Antibody Fv variants against a helix-turn-helix protein

Target, a helix-turn-helix protein: MRKISATVAVLRRFRELSGKTQEQIAKETGINKRTVERFESGATAMTVPQMEKYLIALNITHLDLAVALQSGNYAVSKDIESMARMLPAEVRAIHLDYLLKLTKALNKKGT

Starting Fv: VH: QVQLQQSGPRLVRPSQTLSLTCAISRDSVGARVNVWSWIRQSPSRGLEWLGRTVYFNKWFNKYAVSVESRITVNPDTSRNQFTLQLNSVTPEDTALYYCARDLFTFVGGLYFGYWGQGTLVTVSS VL: QSALTQPASVSGSPGQSITISCTGTSSDIGGGIYVHWYQQHPDKAPKVLLYENSKRASGVSSRFSGSKSGNTASLTISGLQAEDQADYHCQSFTDSVTYVFGGGTKLTVL

This is the structural model for those sequences.
Amino acid sequence: MRKISATVAVLRRFRELSGKTQEQIAKETGINKRTVERFESGATAMTVPQMEKYLIALNITHLDLAVALQSGNYAVSKDIESMARMLPAEVRAIHLDYLLKLTKALNKKGT
Amino acid sequence: QVQLQQSGPRLVRPSQTLSLTCAISRDSVGARVNVWSWIRQSPSRGLEWLGRTVYFNKWFNKYAVSVESRITVNPDTSRNQFTLQLNSVTPEDTALYYCARDLFTFVGGLYFGYWGQGTLVTVSS
Amino acid sequence: QSALTQPASVSGSPGQSITISCTGTSSDIGGGIYVHWYQQHPDKAPKVLLYENSKRASGVSSRFSGSKSGNTASLTISGLQAEDQADYHCQSFTDSVTYVFGGGTKLTVL
């Protein structure tokens, strides 16, 4: 079984959550259906511009993606405050710093 | 632990709309990790998934192709419930109807861990 | 996409092992698509038995095991007991973003 990146796995789950087929997301993103199939199977790497098109089509934010990547599980953004209140202050600072660094890395790799 | 309680009429006339309600306790219909579905069971077709609603950053719906022209699944956050409406019913829609929850996650879910008690709906004159 | 194919019935004697198959196409059960199994006793809602091909739900006996190869998933019940008499359903979540059930298998314990 071919491994897919954590980013692609999360995007596939968001596509499934939204009820969109691979053909539908291909149409909405302008990405060829065959290429979408290859992204989600792990046969082809997704570029940052193609990832951005997915985010727009799925109506999700970079924060939603970052939270899902962090947890290995999809966590809704409205629950972040509740989880943060359960952490010691120094752990909250580490968590925030991680999210900021991840956001910067995602933006830079788009070029 | 989440509980699902179904209600609705047990007899519906052909061509009318079948309406069922699933009330949720100890969880919220608007919880982002929960997928709320309707499933029916008949001797001739077995278990058949009909459709779902789920909240993420807005409400998303998906319906089975076989019923998509006739079905609506509606959440109601104020009453913490979700409903099934199936239009233009025929005797072939006679079945035992279940509501159910799947927990949709990046690494799991995509199956129904919690089920309502079932409602037998008969479509006849 | 229509139903997954299961045998209509299977039977076995107490203490024996039985296997229930669930077969579809590459688009509904093949590749990395997970299969889940439900047990349904008469007049009760289905209850999840196995998920993600082989993982047992909480409280499910190790006598229940699952596997998948190609387009066929299998549920195996070892050490068959009278309470195992029930209907068994397989289910997948397809590339068309739909849940697909098998036709169901009635297990009779002789």

All structures described here are predictions, and each verdict on binding comes from computation rather than experiment.

(1) The edit H:R52V replaces a CDR-H2 arginine that hydrogen-bonds to the backbone of target E16 and L17. (H: and L: mark the heavy and light chains, each numbered sequentially; target residues have no prefix.) Computed binding goes down, and the starting Fv remains the template, the best design so far. The variant has no reliable pose, but valine's side chain cannot donate hydrogen bonds, so their loss is the likely cost.

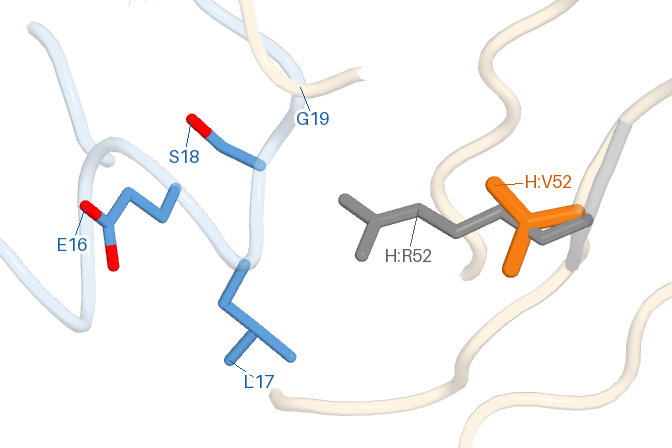
H:R52V laid onto the template's pose near target E16, L17, S18 and G19, with the old side chain gray, the new one orange and the target blue. In every panel, a dashed line is a polar contact in that particular model; the text counts only contacts that most of the models share.

(2) H:V54M lengthens a CDR-H2 side chain that rests against target L17. The edit is predicted to be harmful and is dropped. The methionine's contacts are uncertain; possibly the space beside L17 suits a compact residue better.

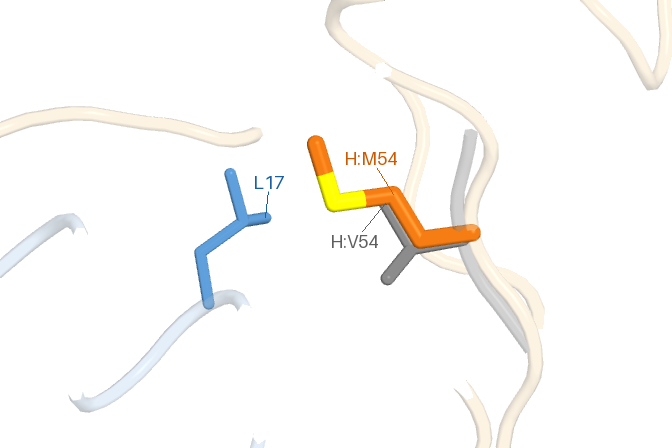
H:V54M laid onto the template's pose beside target L17.

(3) H:F56P/L:V97L alters two loops. In CDR-H2, H:F56 lies against target F14, L17, D64 and Y74, while L:V97 in CDR-L3 meets E16 and G19. The pair underperforms in silico, and no dependable arrangement emerges. Proline removes an aromatic face and constrains the backbone, which could explain the result, but its effect cannot be separated from the leucine's.

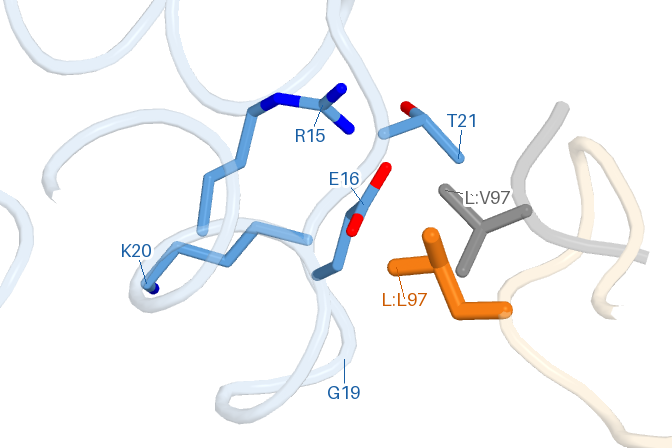
L:V97L with target R15, E16, G19, K20 and T21.

(4) H:V54W puts tryptophan in place of the valine that touches target L17. Computed binding falls, leaving the template unchanged. The complex is too uncertain to read for contacts, although the results for methionine and tryptophan together suggest limited room here.

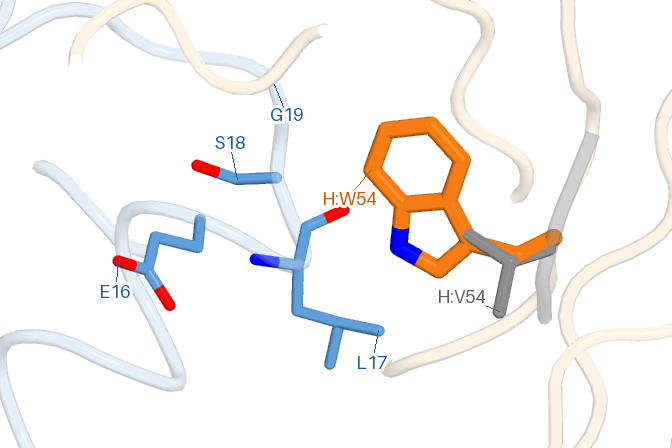
H:V54W laid onto the template's pose near target E16 through G19.

(5) L:V97Q exchanges the valine lying against target E16 and G19 for a longer, polar residue. This is predicted to be harmful. With no trustworthy pose, one can only infer that a small nonpolar group fits better where the target's helix gives way to a loop.

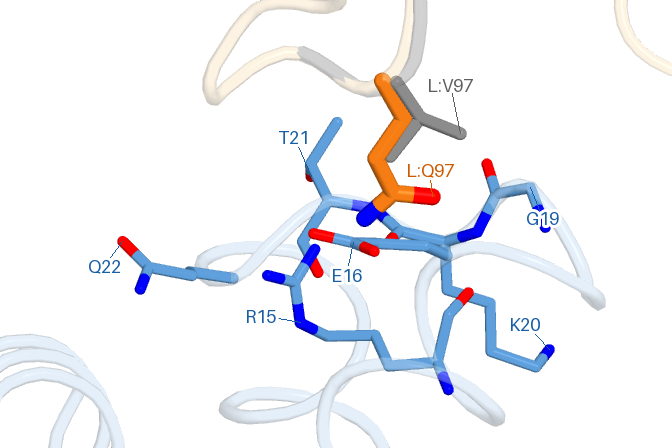
L:V97Q laid onto the template's pose near target R15, E16 and G19 through Q22.

(6) L:D95Q/L:V97Y changes the same valine together with a CDR-L3 aspartate that grazes target R15 and T21. In silico the variant underperforms the template, and its placement is unresolved. All three variants that enlarge L:V97 fare worse, consistent with a tight site, though the lost charge may also matter here.

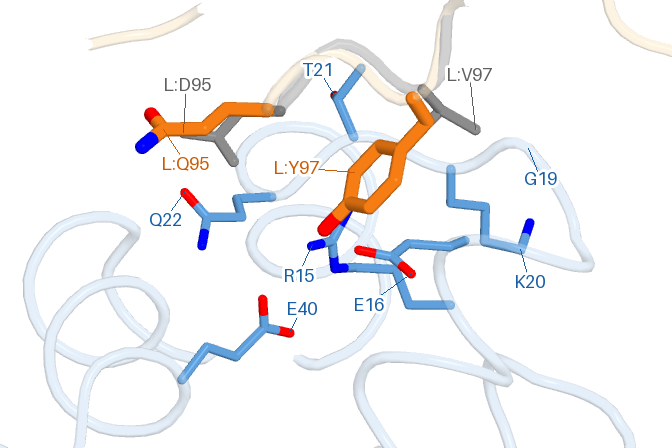
L:D95Q/L:V97Y laid onto the template's pose, with target residues including R15, E16, G19 and T21.

(7) H:R32E reverses the charge of a CDR-H1 residue that only brushes target Y74 and V76. Computed binding drops, so the starting Fv is still the template. No clear pose results, and those faint contacts do not explain the loss. Repulsion from the acidic target residue D64 is one possibility.

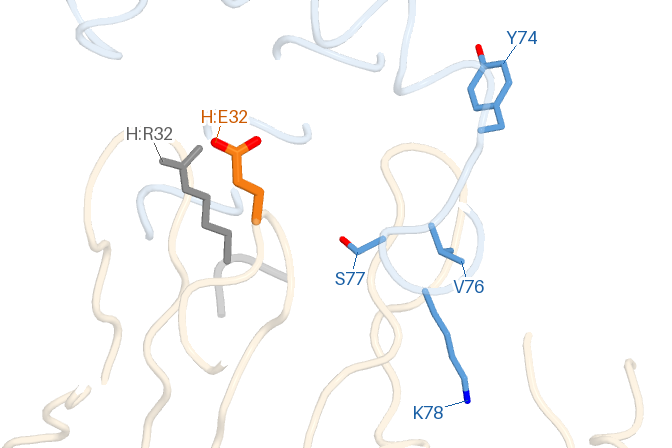
H:R32E with target Y74, V76, S77 and K78.

(8) H:F106W enlarges a CDR-H3 ring that contacts target V10, R13, G72 and N73. Computed binding goes up sharply, and this variant becomes the template. The tryptophan keeps V10 and R13 and trades the other two for F14, A68 and Y74. The pose also shifts: H:R32 forms a salt bridge with D64, H:V33 reaches F14 and H:K58 meets N59, while H:V54 leaves L17. The broader indole probably fills the largely nonpolar surface between the target's helices more completely, seating the neighboring loops as it does so.

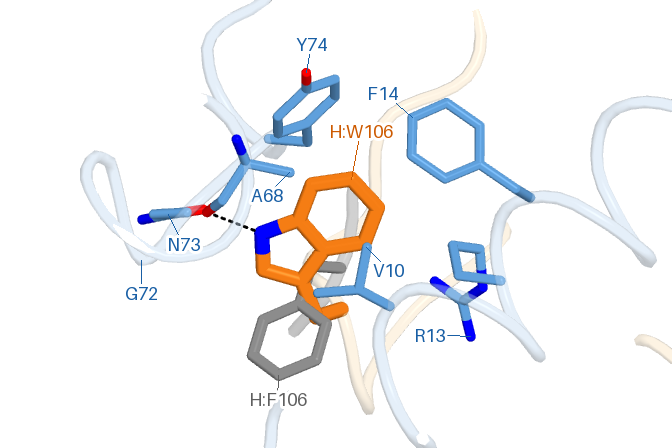
H:F106W among target V10, R13, F14, A68, G72, N73 and Y74.

(9) H:K58R/H:W106F swaps the CDR-H2 lysine beside target N59 for arginine and returns the tryptophan, with the contacts just described, to phenylalanine. The combination is predicted to be very harmful and is not kept. Arginine adds hydrogen bonds to the backbone of target L58 and N59, but the smaller ring loses F14 and Y74, and in the altered pose H:V33 parts from F14 and L17. Given variant 8, the missing indole is the likelier cause; the arginine's own effect is unknown.

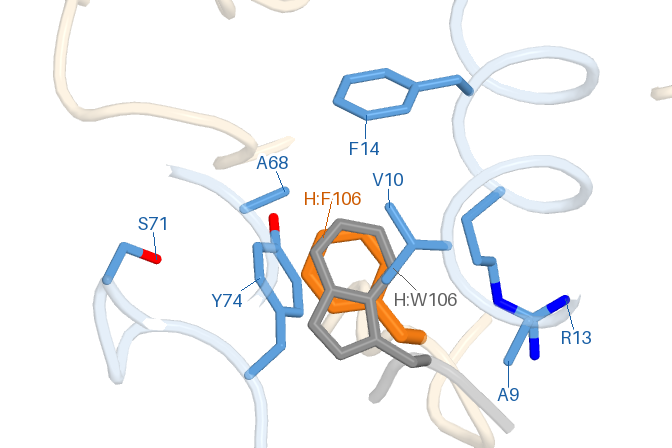
H:W106F with target residues including V10, R13, F14, A68 and Y74.

(10) H:R32L substitutes leucine for the arginine now paired with target D64. Computed binding goes down steeply, and the template stands. Leucine makes only glancing contact with R85 and P88, and as the Fv moves, H:K58 loses N59 and H:W106 loses Y74. A polar partner for D64 appears to help hold this orientation.

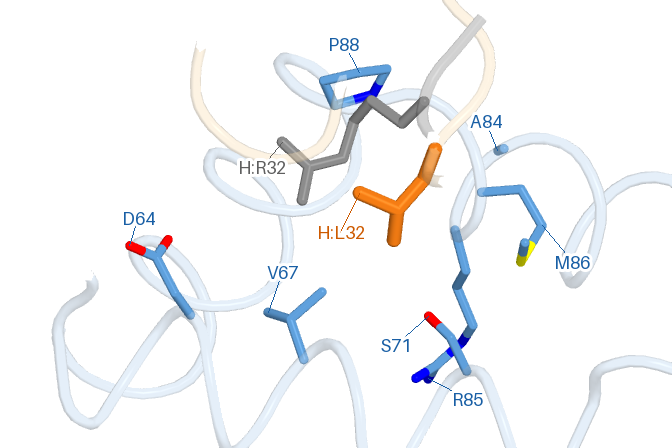
H:R32L with target residues including D64, V67, R85 and P88.

(11) H:R32Y/H:V33L replaces that salt-bridging arginine and the adjacent valine, which touches target F14, L17 and Y74. The variant outperforms the template in silico, and both edits are carried forward. Tyrosine hydrogen-bonds to D64 and lies against it, while leucine contacts F14. Neither edit can be credited alone. Still, a preference for a hydrogen-bond donor at H:32 would fit every residue tried there, since arginine and tyrosine offer one and glutamate and leucine do not.

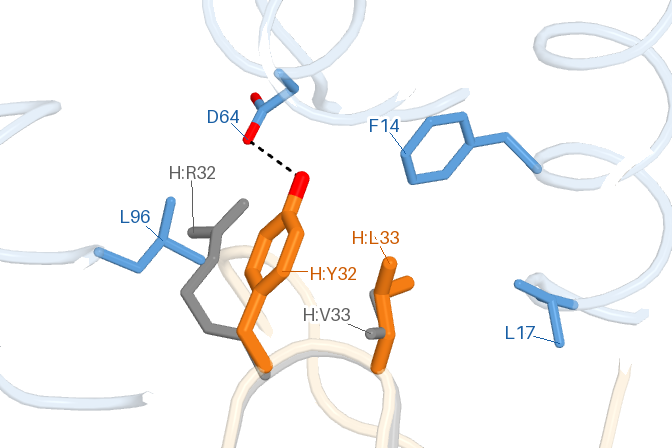
H:R32Y/H:V33L near target F14, L17, D64 and L96, with the earlier Fv laid onto the new pose.

(12) H:F104R introduces a positive charge where a CDR-H3 phenylalanine covers target R13 and L17. It underperforms by a wide margin in silico and is discarded. The arginine scarcely reaches R13 and N73. The Fv repositions, picking up contacts with V67, L17 and M83 but losing the hydrogen bond from H:N57 to D64 and packing at N59 and G19. Placing a like charge beside R13 while removing nonpolar surface is the probable cause.

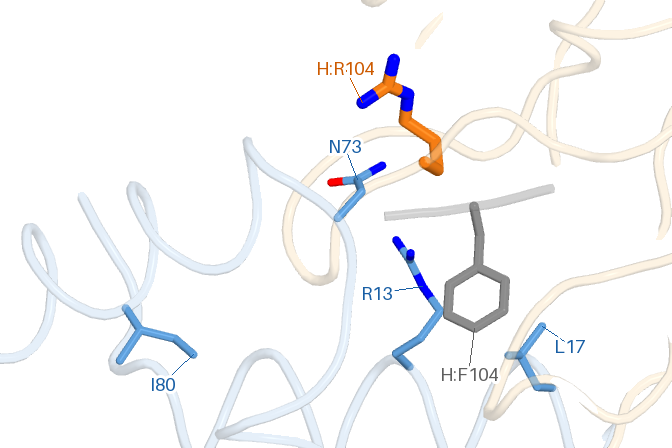
H:F104R with target R13, L17, N73 and I80.

(13) H:F60S shrinks a CDR-H2 residue that sits against target S18. Computed binding declines, so phenylalanine stays. Serine still touches S18, and the contacts therefore offer no clear explanation, though the ring may simply bury more surface.

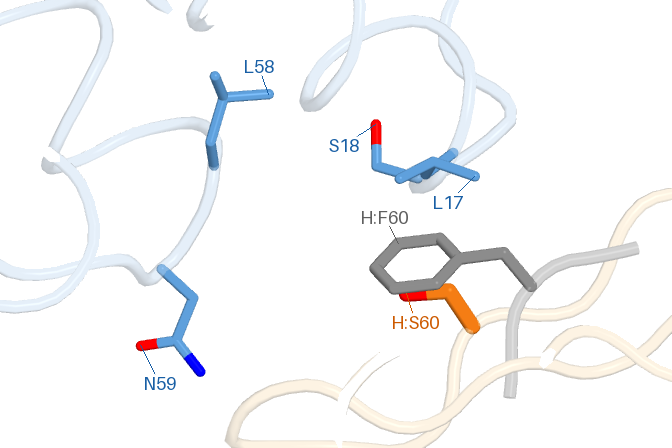
H:F60S with target L17, S18, L58 and N59.

(14) L:I33Y changes a CDR-L1 isoleucine that has no consistent contact with the target. The edit is predicted to be helpful and joins the template. Tyrosine only skims target E16, which hardly accounts for the gain. The pose shifts as well, so the benefit may be indirect.

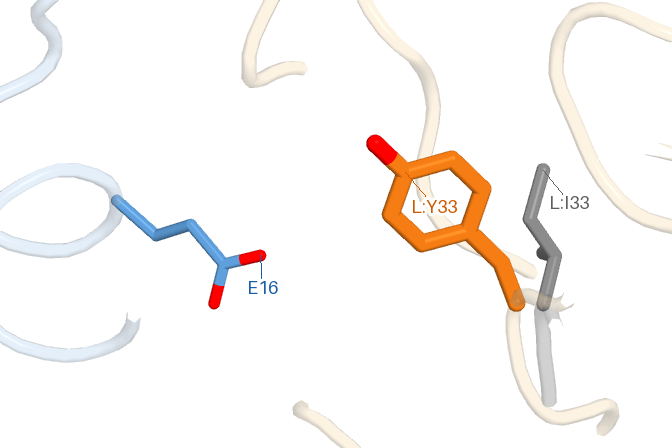
L:I33Y beside target E16, with the earlier Fv laid onto the new pose.

(15) H:T105Q alters a CDR-H3 threonine whose backbone hydrogen-bonds to target R13. Computed binding goes down, and the edit is left out. The bond survives with glutamine, so the contacts do not reveal the cause. Perhaps the branched threonine better supports the loop's shape.

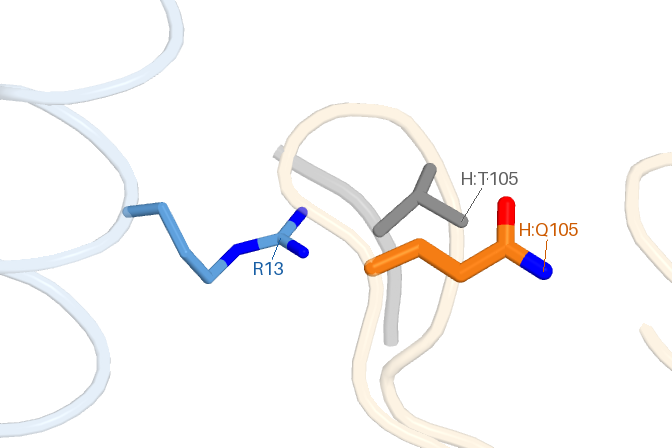
H:T105Q beside target R13, with the earlier Fv laid onto the new pose.

The best design overall is variant 14, which carries H:R32Y/H:V33L/H:F106W/L:I33Y. It far outperforms the starting Fv in silico, and its interface is modelled with confidence.

Final Fv: VH: QVQLQQSGPRLVRPSQTLSLTCAISRDSVGAYLNVWSWIRQSPSRGLEWLGRTVYFNKWFNKYAVSVESRITVNPDTSRNQFTLQLNSVTPEDTALYYCARDLFTWVGGLYFGYWGQGTLVTVSS VL: QSALTQPASVSGSPGQSITISCTGTSSDIGGGYYVHWYQQHPDKAPKVLLYENSKRASGVSSRFSGSKSGNTASLTISGLQAEDQADYHCQSFTDSVTYVFGGGTKLTVL

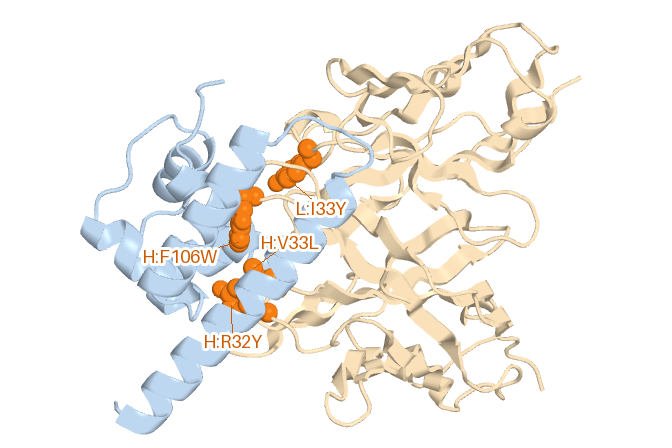
The whole final complex, with the target pale blue, the Fv pale orange and the side chains that differ from the start as orange spheres.

The predictions favor a binder that covers the target helix bearing V10, R13, F14 and L17 with aromatic side chains. Tryptophan at H:106 gives the clearest gain, alongside phenylalanines at H:104 and H:56 and another at H:60 against S18. CDR-H3 also holds R13 through the side chain of H:L110 and the backbones of H:T105 and H:G108.

Around this core, the favored design places hydrogen-bonding residues: H:R52 at the backbone of E16 and L17, framework H:K62 at that of G19, H:N57 at N59 and D64, and H:Y32 at D64. The light chain meets E16 with L:F93 and a compact L:V97, and tyrosine is preferred to isoleucine at L:33.

The predictions argue against larger residues at H:54 or L:97, an acidic or purely nonpolar residue at H:32, and a positive charge at H:104. They also disfavor trimming H:R52 or H:F60 and lengthening H:T105.